# Designing a minibinder for the helices and edge strand of a Chondromyces protein

The surface this binder covers is built from two helical stretches, a loop and a short strand. It mixes small hydrophobic patches with exposed backbone and several arginines. It belongs to an IrrE N-terminal-like domain-containing protein from Chondromyces, and the sequence used here may be just one domain of that protein.

Target sequence: MLTFTVACGAPPPPCPAGLTADPPRVQRLVAQLAEVPESAAILRRLPRGAPRVCFGRVPVSALTDDGVVLLDTASPDAEAAARLGHLALHAIAGSPAPHPGSPDCDAAVARALTLEARAFALELRLRRALGVTSIRYGFEEAYWQASPEAREPAILAWLTAHPSGGQGVDALGDGYRRRCEGR

Starting binder, 66 residues: MIEIRRVERKPHAIIAYLSDGNFIVVLHDPDNDEYYVVNENGSLDPVKLDGDTLTFEYDGQEYIIE

Computed backbone of the complex, before any changes:
Amino acid sequence: MLTFTVACGAPPPPCPAGLTADPPRVQRLVAQLAEVPESAAILRRLPRGAPRVCFGRVPVSALTDDGVVLLDTASPDAEAAARLGHLALHAIAGSPAPHPGSPDCDAAVARALTLEARAFALELRLRRALGVTSIRYGFEEAYWQASPEAREPAILAWLTAHPSGGQGVDALGDGYRRRCEGR
Amino acid sequence: MIEIRRVERKPHAIIAYLSDGNFIVVLHDPDNDEYYVVNENGSLDPVKLDGDTLTFEYDGQEYIIE
Repeated sequence: MLTFTVACGAPPPPCPAGLTADPPRVQRLVAQLAEVPESAAILRRLPRGAPRVCFGRVPVSALTDDGVVLLDTASPDAEAAARLGHLALHAIAGSPAPHPGSPDCDAAVARALTLEARAFALELRLRRALGVTSIRYGFEEAYWQASPEAREPAILAWLTAHPSGGQGVDALGDGYRRRCEGR
Repeated sequence: MIEIRRVERKPHAIIAYLSDGNFIVVLHDPDNDEYYVVNENGSLDPVKLDGDTLTFEYDGQEYIIE
């Protein structure tokens, strides 16, 4: 039974089925991001009322179509915090996902991967700033070996060359193309 | 009743340590002199600034930092 709801002051909806809220953990992750000036600035630019953070047993953390930041429960806090920074950038700039039925999917996918490369570059810098020493992504070594101005392009080149993913990276090129084509 | 036990002021945030062992992060936007609390869902809610006093709600309870 749905009760009468007053628009102002309504409680936020719970996490979708199968996902868990963890408010103390979210505070820990945001506290870590606030220690890093770059991510502290990003956090302050988040739209009010967004994002909603939920946790689940997932292979890859993501921003869902419903605007939920989904973080992998199993990730260590520093890695989860860096990923939250990545997804926060998408929440500010808008989802990279193309609209279905776009007239030029080559251009739409290229734009989406450019946005992903930018968000991954931020994530790599945050992982380093937060003391993460493990390597997770296939483009990670190339990123750090490149000159500063070539770093983000190195990620973009990798994502473009690996549309089916691999080496810790989801099939972003193929996935965004399917979304654009409505399939 | 959950209470603030201590406050840690950092360059970009205030950490309010609670009596239950958790903490709440209050972010500071120095450009606009505005404060935002990270709510129970991970979103940002405004914090009321009155003089040097910060007032906000978290998880249904009001908190004051002076």

The binder's third and fourth strands lie across the target's helices, which carry Q27, A31, L43 and R44. Its fifth strand and the loop before it meet the target's L46 to V53. All the complexes here are modeled, and every outcome is a prediction rather than a measurement. Each mutant is made from the baseline, meaning the best design so far, and compared with it.

## The third strand and its neighbors

The first mutant is V25G. The binder's V25 rests against the target's Q27 and A31, and its backbone hydrogen-bonds to Q27. The calculation strongly disfavors the change and finds no reliable placement for the binder. Glycine probably costs twice here, removing a hydrophobic contact and loosening the strand that presents the hydrogen bond.

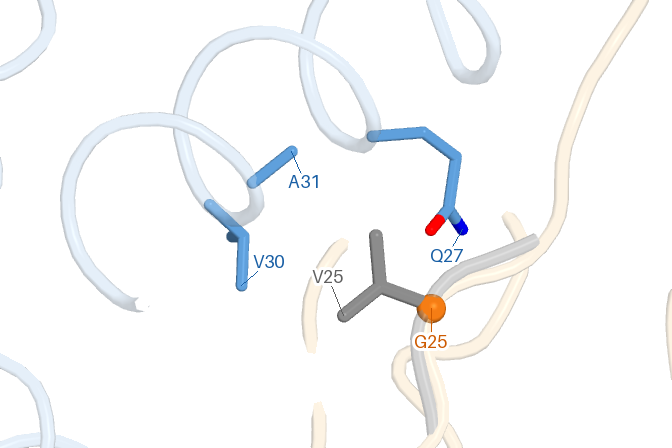
V25G overlaid on the earlier pose near the target's Q27, V30 and A31, with the old side chain gray, the new one orange and target residues blue. In every panel, a dashed line is a polar contact in that particular model; a bond that most other predictions lack is treated as absent in the text.

N22M/F23N/L44S alters three binder contacts: N22 with the target's P24, F23 with its Q27, R28 and A31, and L44 with its L46. The predicted effect is strongly negative, with no well-defined complex. Swapping two hydrophobic side chains for small polar ones is a plausible cause, though the changes cannot be separated.

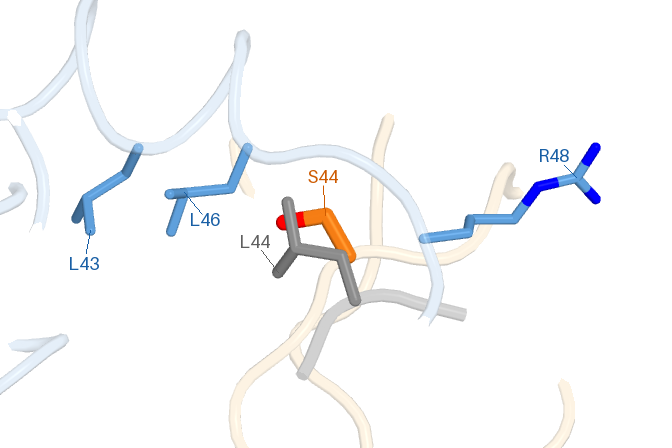
L44S beside the target's L43, L46 and R48.

D29Y replaces a binder aspartate that lies against the target's R44. This is expected to reduce affinity greatly. The tyrosine still touches R44 and even adds a hydrogen bond to the backbone of the target's L43. The likely problem is losing a negative charge beside an arginine, which the extra bond does not appear to repay.

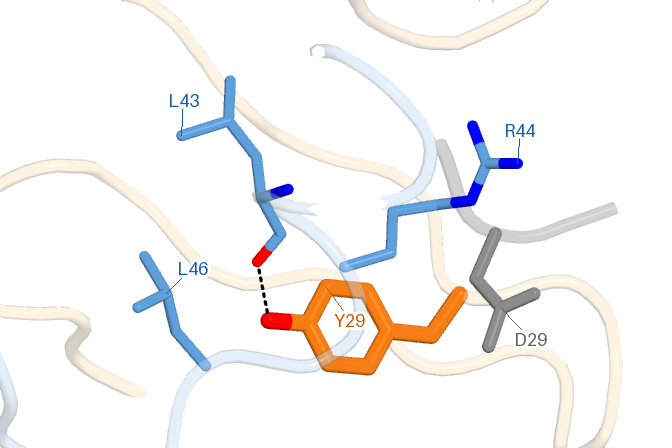
D29Y with the target's L43, R44 and L46.

In K10P/L27A/E40R, the binder's original K10 forms a salt bridge with the target's E35, while L27 meets the target's L43 and E40 meets its P23. By the model, this mutant is far less likely to bind, and its position is unresolved. Proline in a strand, a lost charge pair, a shortened hydrophobic side chain or the charge reversal could each contribute.

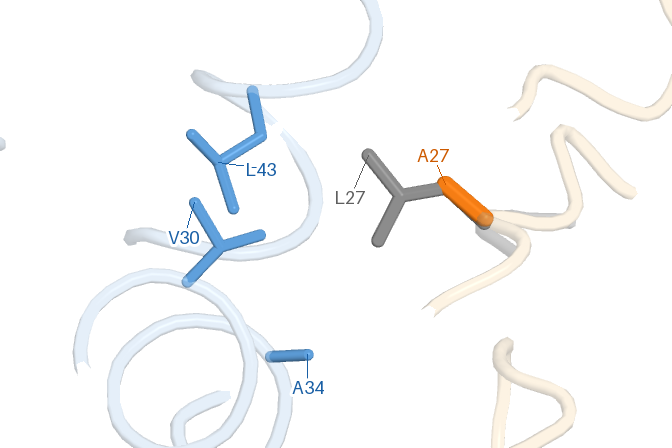
L27A overlaid on the earlier pose near the target's V30, A34 and L43.

## Along the target's loop and strand

Y36W/N41K/S43G changes the other side of the interface. The binder's Y36 leans on the target's R48 and hydrogen-bonds to it. Binder N41 touches the target's P12 and pairs backbone to backbone with its V53. Binder S43 contacts the target's G49 and A50, with hydrogen bonds to the backbone of G49 and P51.

The combination is predicted to be beneficial and becomes the baseline. W36 stays against R48 without the hydrogen bond, K41 keeps the V53 pairing but leaves P12, and G43 makes a backbone-to-backbone bond with P51. Glycine may let the two chains approach more closely, and tryptophan offers arginine a broad aromatic face, but no single change can take the credit.

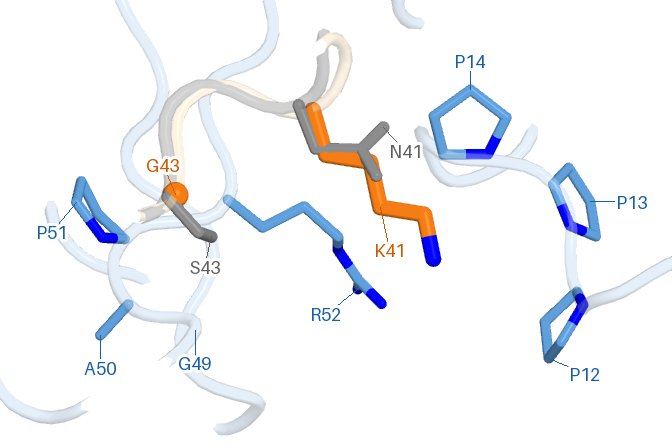
S43G and N41K near the target's P12 to P14 and G49 to R52.

Next comes D29N/P46A/Y58S. The binder's D29 sits against the target's R44, P46 rests on its R48, and Y58 grazes its P23 and Q27. The mutant is heavily disfavored by the calculation, which cannot settle on a pose. Asparagine preserves the size of D29 but not its charge, echoing D29Y, although the other two changes may matter as much.

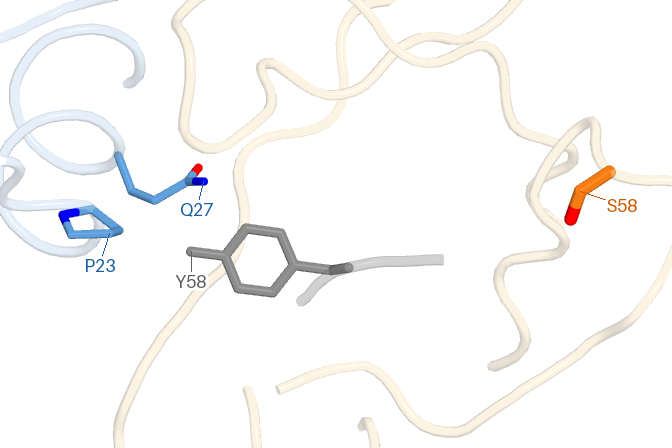
Y58S overlaid on the earlier pose near the target's P23 and Q27.

## Around the helix bearing Q27

I24E changes a binder residue that only brushes the target's Q27. The predicted effect is severely negative, and no dependable complex emerges. So faint a contact hardly explains this. Side chains alternate along a strand, so with F23 and V25 facing the target, I24 probably points into the binder's own core, where a charge would be costly.

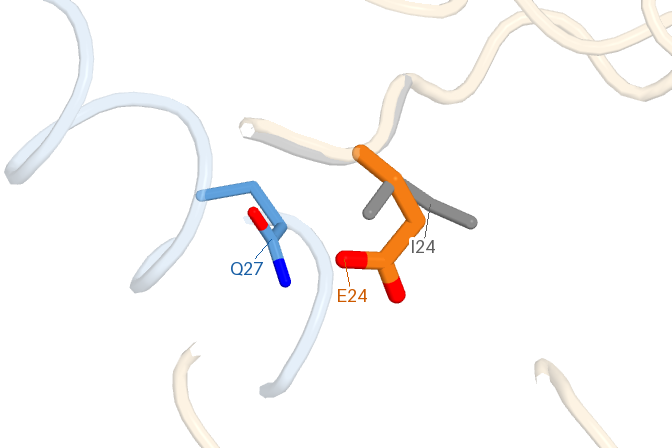
I24E overlaid on the earlier pose beside the target's Q27.

N22L replaces the binder asparagine that rests on the target's P24. It is predicted to be neutral, so the baseline stays. Leucine makes the same contact, suggesting that this spot does not need a polar group and gains little from a greasy one.

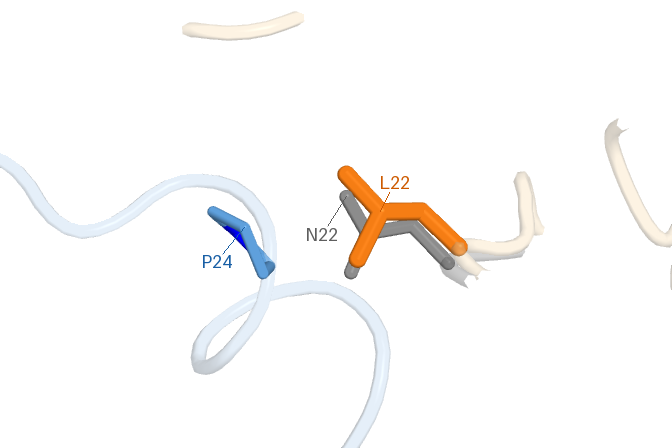
N22L next to the target's P24.

K10T/I24D/L44Y involves the binder's salt bridge to the target's E35 and its light touch on Q27. It also replaces binder L44, which contacts the target's L46 and in this baseline pairs with the backbone of its G49. A steep fall in affinity is expected, with no convincing docked arrangement. Given I24E, an acid at binder position 24 might be enough to explain it, so the other two changes are hard to judge.

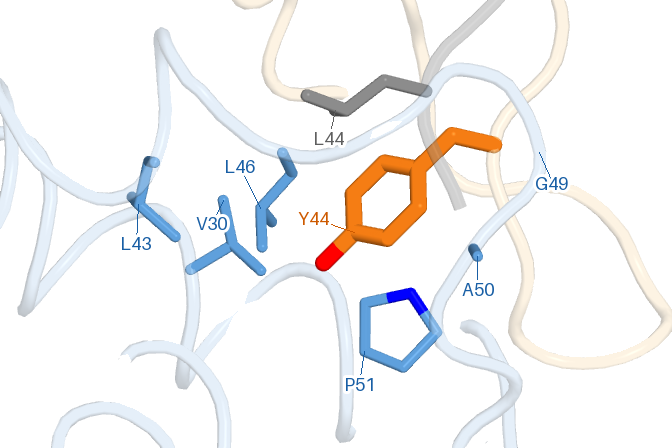
L44Y among the target's V30, L43, L46 and G49 to P51.

V25L/K41I/L44T changes three binder residues that make backbone hydrogen bonds: V25 to the target's Q27, K41 to its V53 and L44 to its G49. V25 also contacts the target's A31, and L44 its L46. The model rates this mutant much less likely to bind and cannot place it with confidence. Those bonds need no particular side chain in principle, but altered bulk and branching may shift the backbone out of reach.

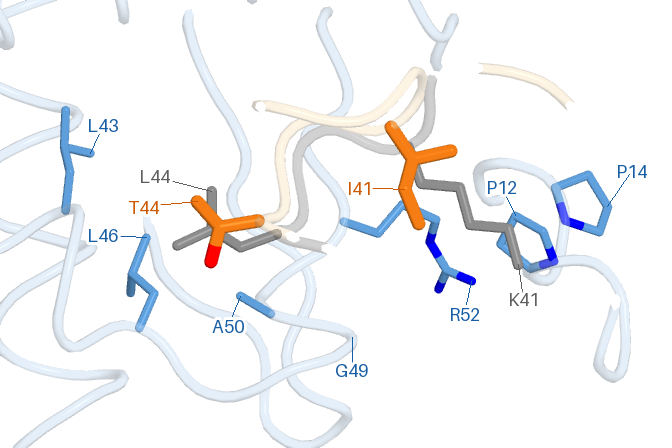
K41I and L44T near the target's P12, P14, L43, L46, G49, A50 and R52.

I15L rearranges a side chain on the binder's second strand that has only marginal contact with the target's A31. The change is favored by the calculation and is carried forward. Leucine touches A31 just as lightly, so the contacts do not explain the gain. A better fit within the binder is one possibility.

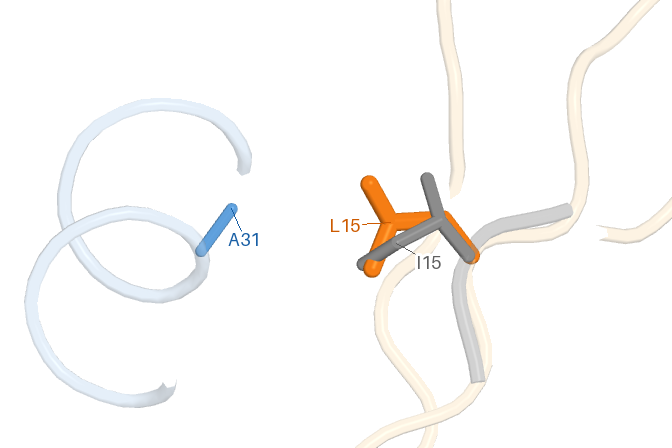
I15L near the target's A31.

## The charged rim

In K10E/I24V/D29H, the binder's K10 starts out in a salt bridge with the target's E35, and D29 now has one with its R44. Binder I24 skims the target's Q27. The mutant is predicted to be highly deleterious, leaving the binding mode undefined. It removes both charge pairs and puts an acid where it would face E35, which seems a likelier cause than the modest trim to valine.

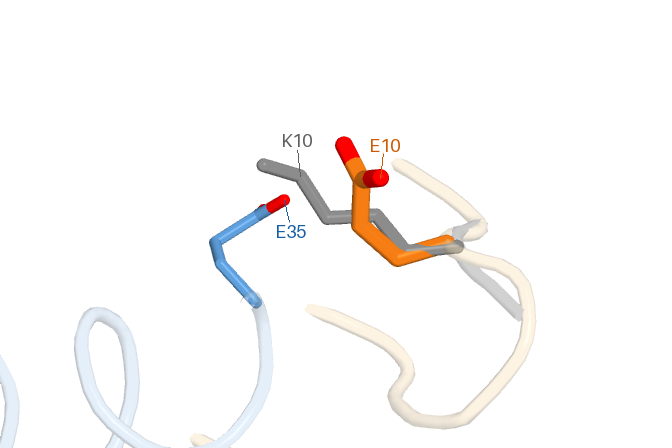
K10E overlaid on the earlier pose beside the target's E35.

S19D/P46D/E66R changes three binder loop residues, none of which has a lasting target contact in this baseline. It is expected to enhance affinity, and all three changes are kept. D46 forms a salt bridge with the target's R48, while D19 and R66 still make no consistent contact. Elsewhere, binder W36 gains a contact with the target's R44, and the backbone of binder N39 bonds to its Q27. The new charge pair is the most direct explanation, though P46D is never tested alone.

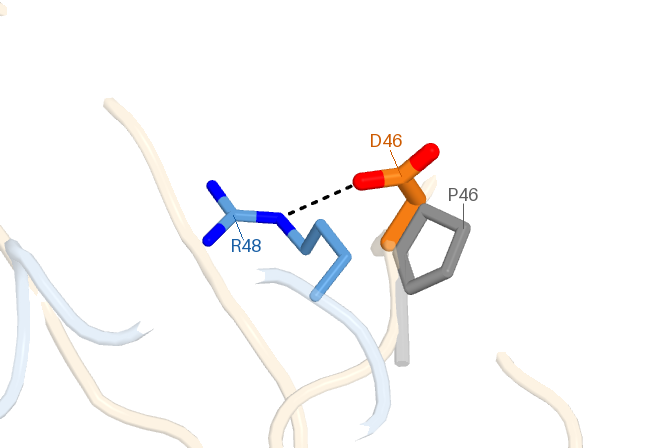
P46D with the target's R48.

## From the central helix to the edge strand

A13L/F23L/G42R replaces the binder's F23, which spreads over the target's Q27, R28 and A31. It also enlarges two small binder residues: A13, just touching the target's A34, and G42, just touching its V26, P51 and V53. The predicted effect is sharply negative, with no trustworthy pose. Leucine may cover the helix less well than the ring, and the two enlarged residues may simply lack room.

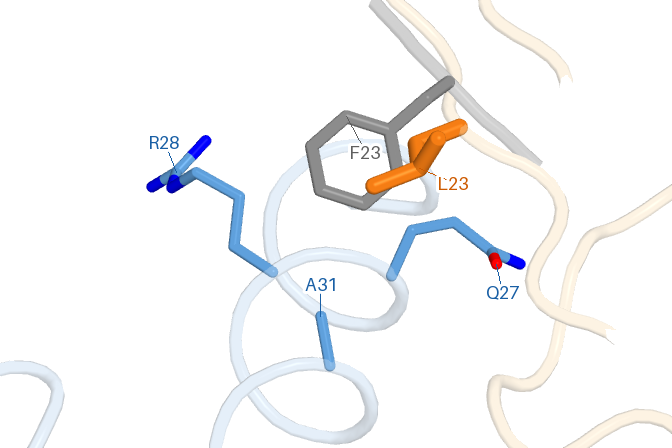
F23L overlaid on the earlier pose near the target's Q27, R28 and A31.

N39K/E40M/K41E rewrites three consecutive binder residues. N39 bonds through its backbone to the target's Q27, E40 lies on its P23, and K41 pairs with its V53 while now also resting on its R52. This mutant is far less likely to bind, by the model, and has no clear docking position. A glutamate near R52 might look attractive, but changing the whole turn may disturb its backbone bonds.

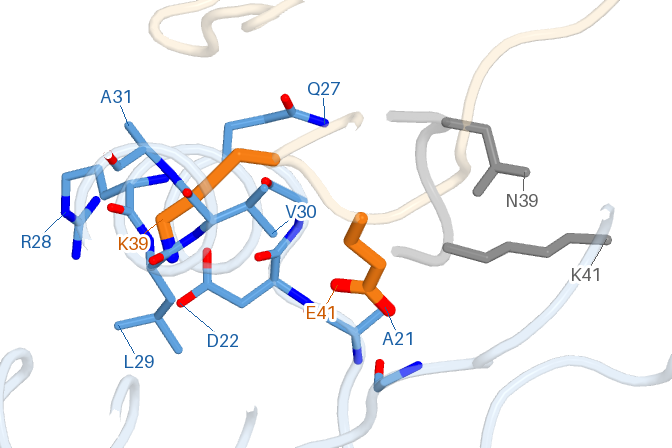
K41E and N39K overlaid on the earlier pose near the target's A21 to P23, Q27 to A31 and V53.

## The whole interface

The best design is the starting binder with I15L/S19D/Y36W/N41K/S43G/P46D/E66R. The calculation favors it over the start by a wide margin and models its interface with confidence.

Final sequence: MIEIRRVERKPHAILAYLDDGNFIVVLHDPDNDEYWVVNEKGGLDDVKLDGDTLTFEYDGQEYIIR

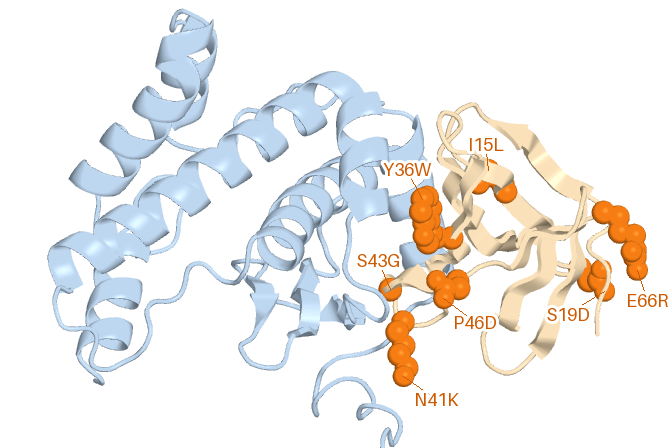
The final complex, with the target pale blue, the binder pale orange and side chains that differ from the start as orange spheres.

For this target, the predictions favor a hydrophobic sheet face laid across the helices. Binder F23, V25 and V38 cover the target's Q27 to A31, while L27 and L44 meet its L43 and L46, and W36 lies on its R44. Backbone hydrogen bonds hold this face in place: binder positions 25, 38 and 39 bond to the target's Q27, and positions 41, 43 and 44 pair with its V53, P51 and G49. The favored design has glycine at binder position 43 and leucine at 15.

Around the rim, the predictions favor complementary charges, with binder K10 facing the target's E35, D29 facing R44 and D46 facing R48. Binder position 22 accepts either asparagine or leucine. The clearest things to avoid, each predicted to be harmful on its own, are glycine at binder position 25, glutamate at 24 and tyrosine in place of the acid at 29. Mutants with several changes also argue, less directly, against shrinking F23 or L27, replacing K10 or L44, crowding A13 or G42, and rewriting the turn at 39 to 41 all at once.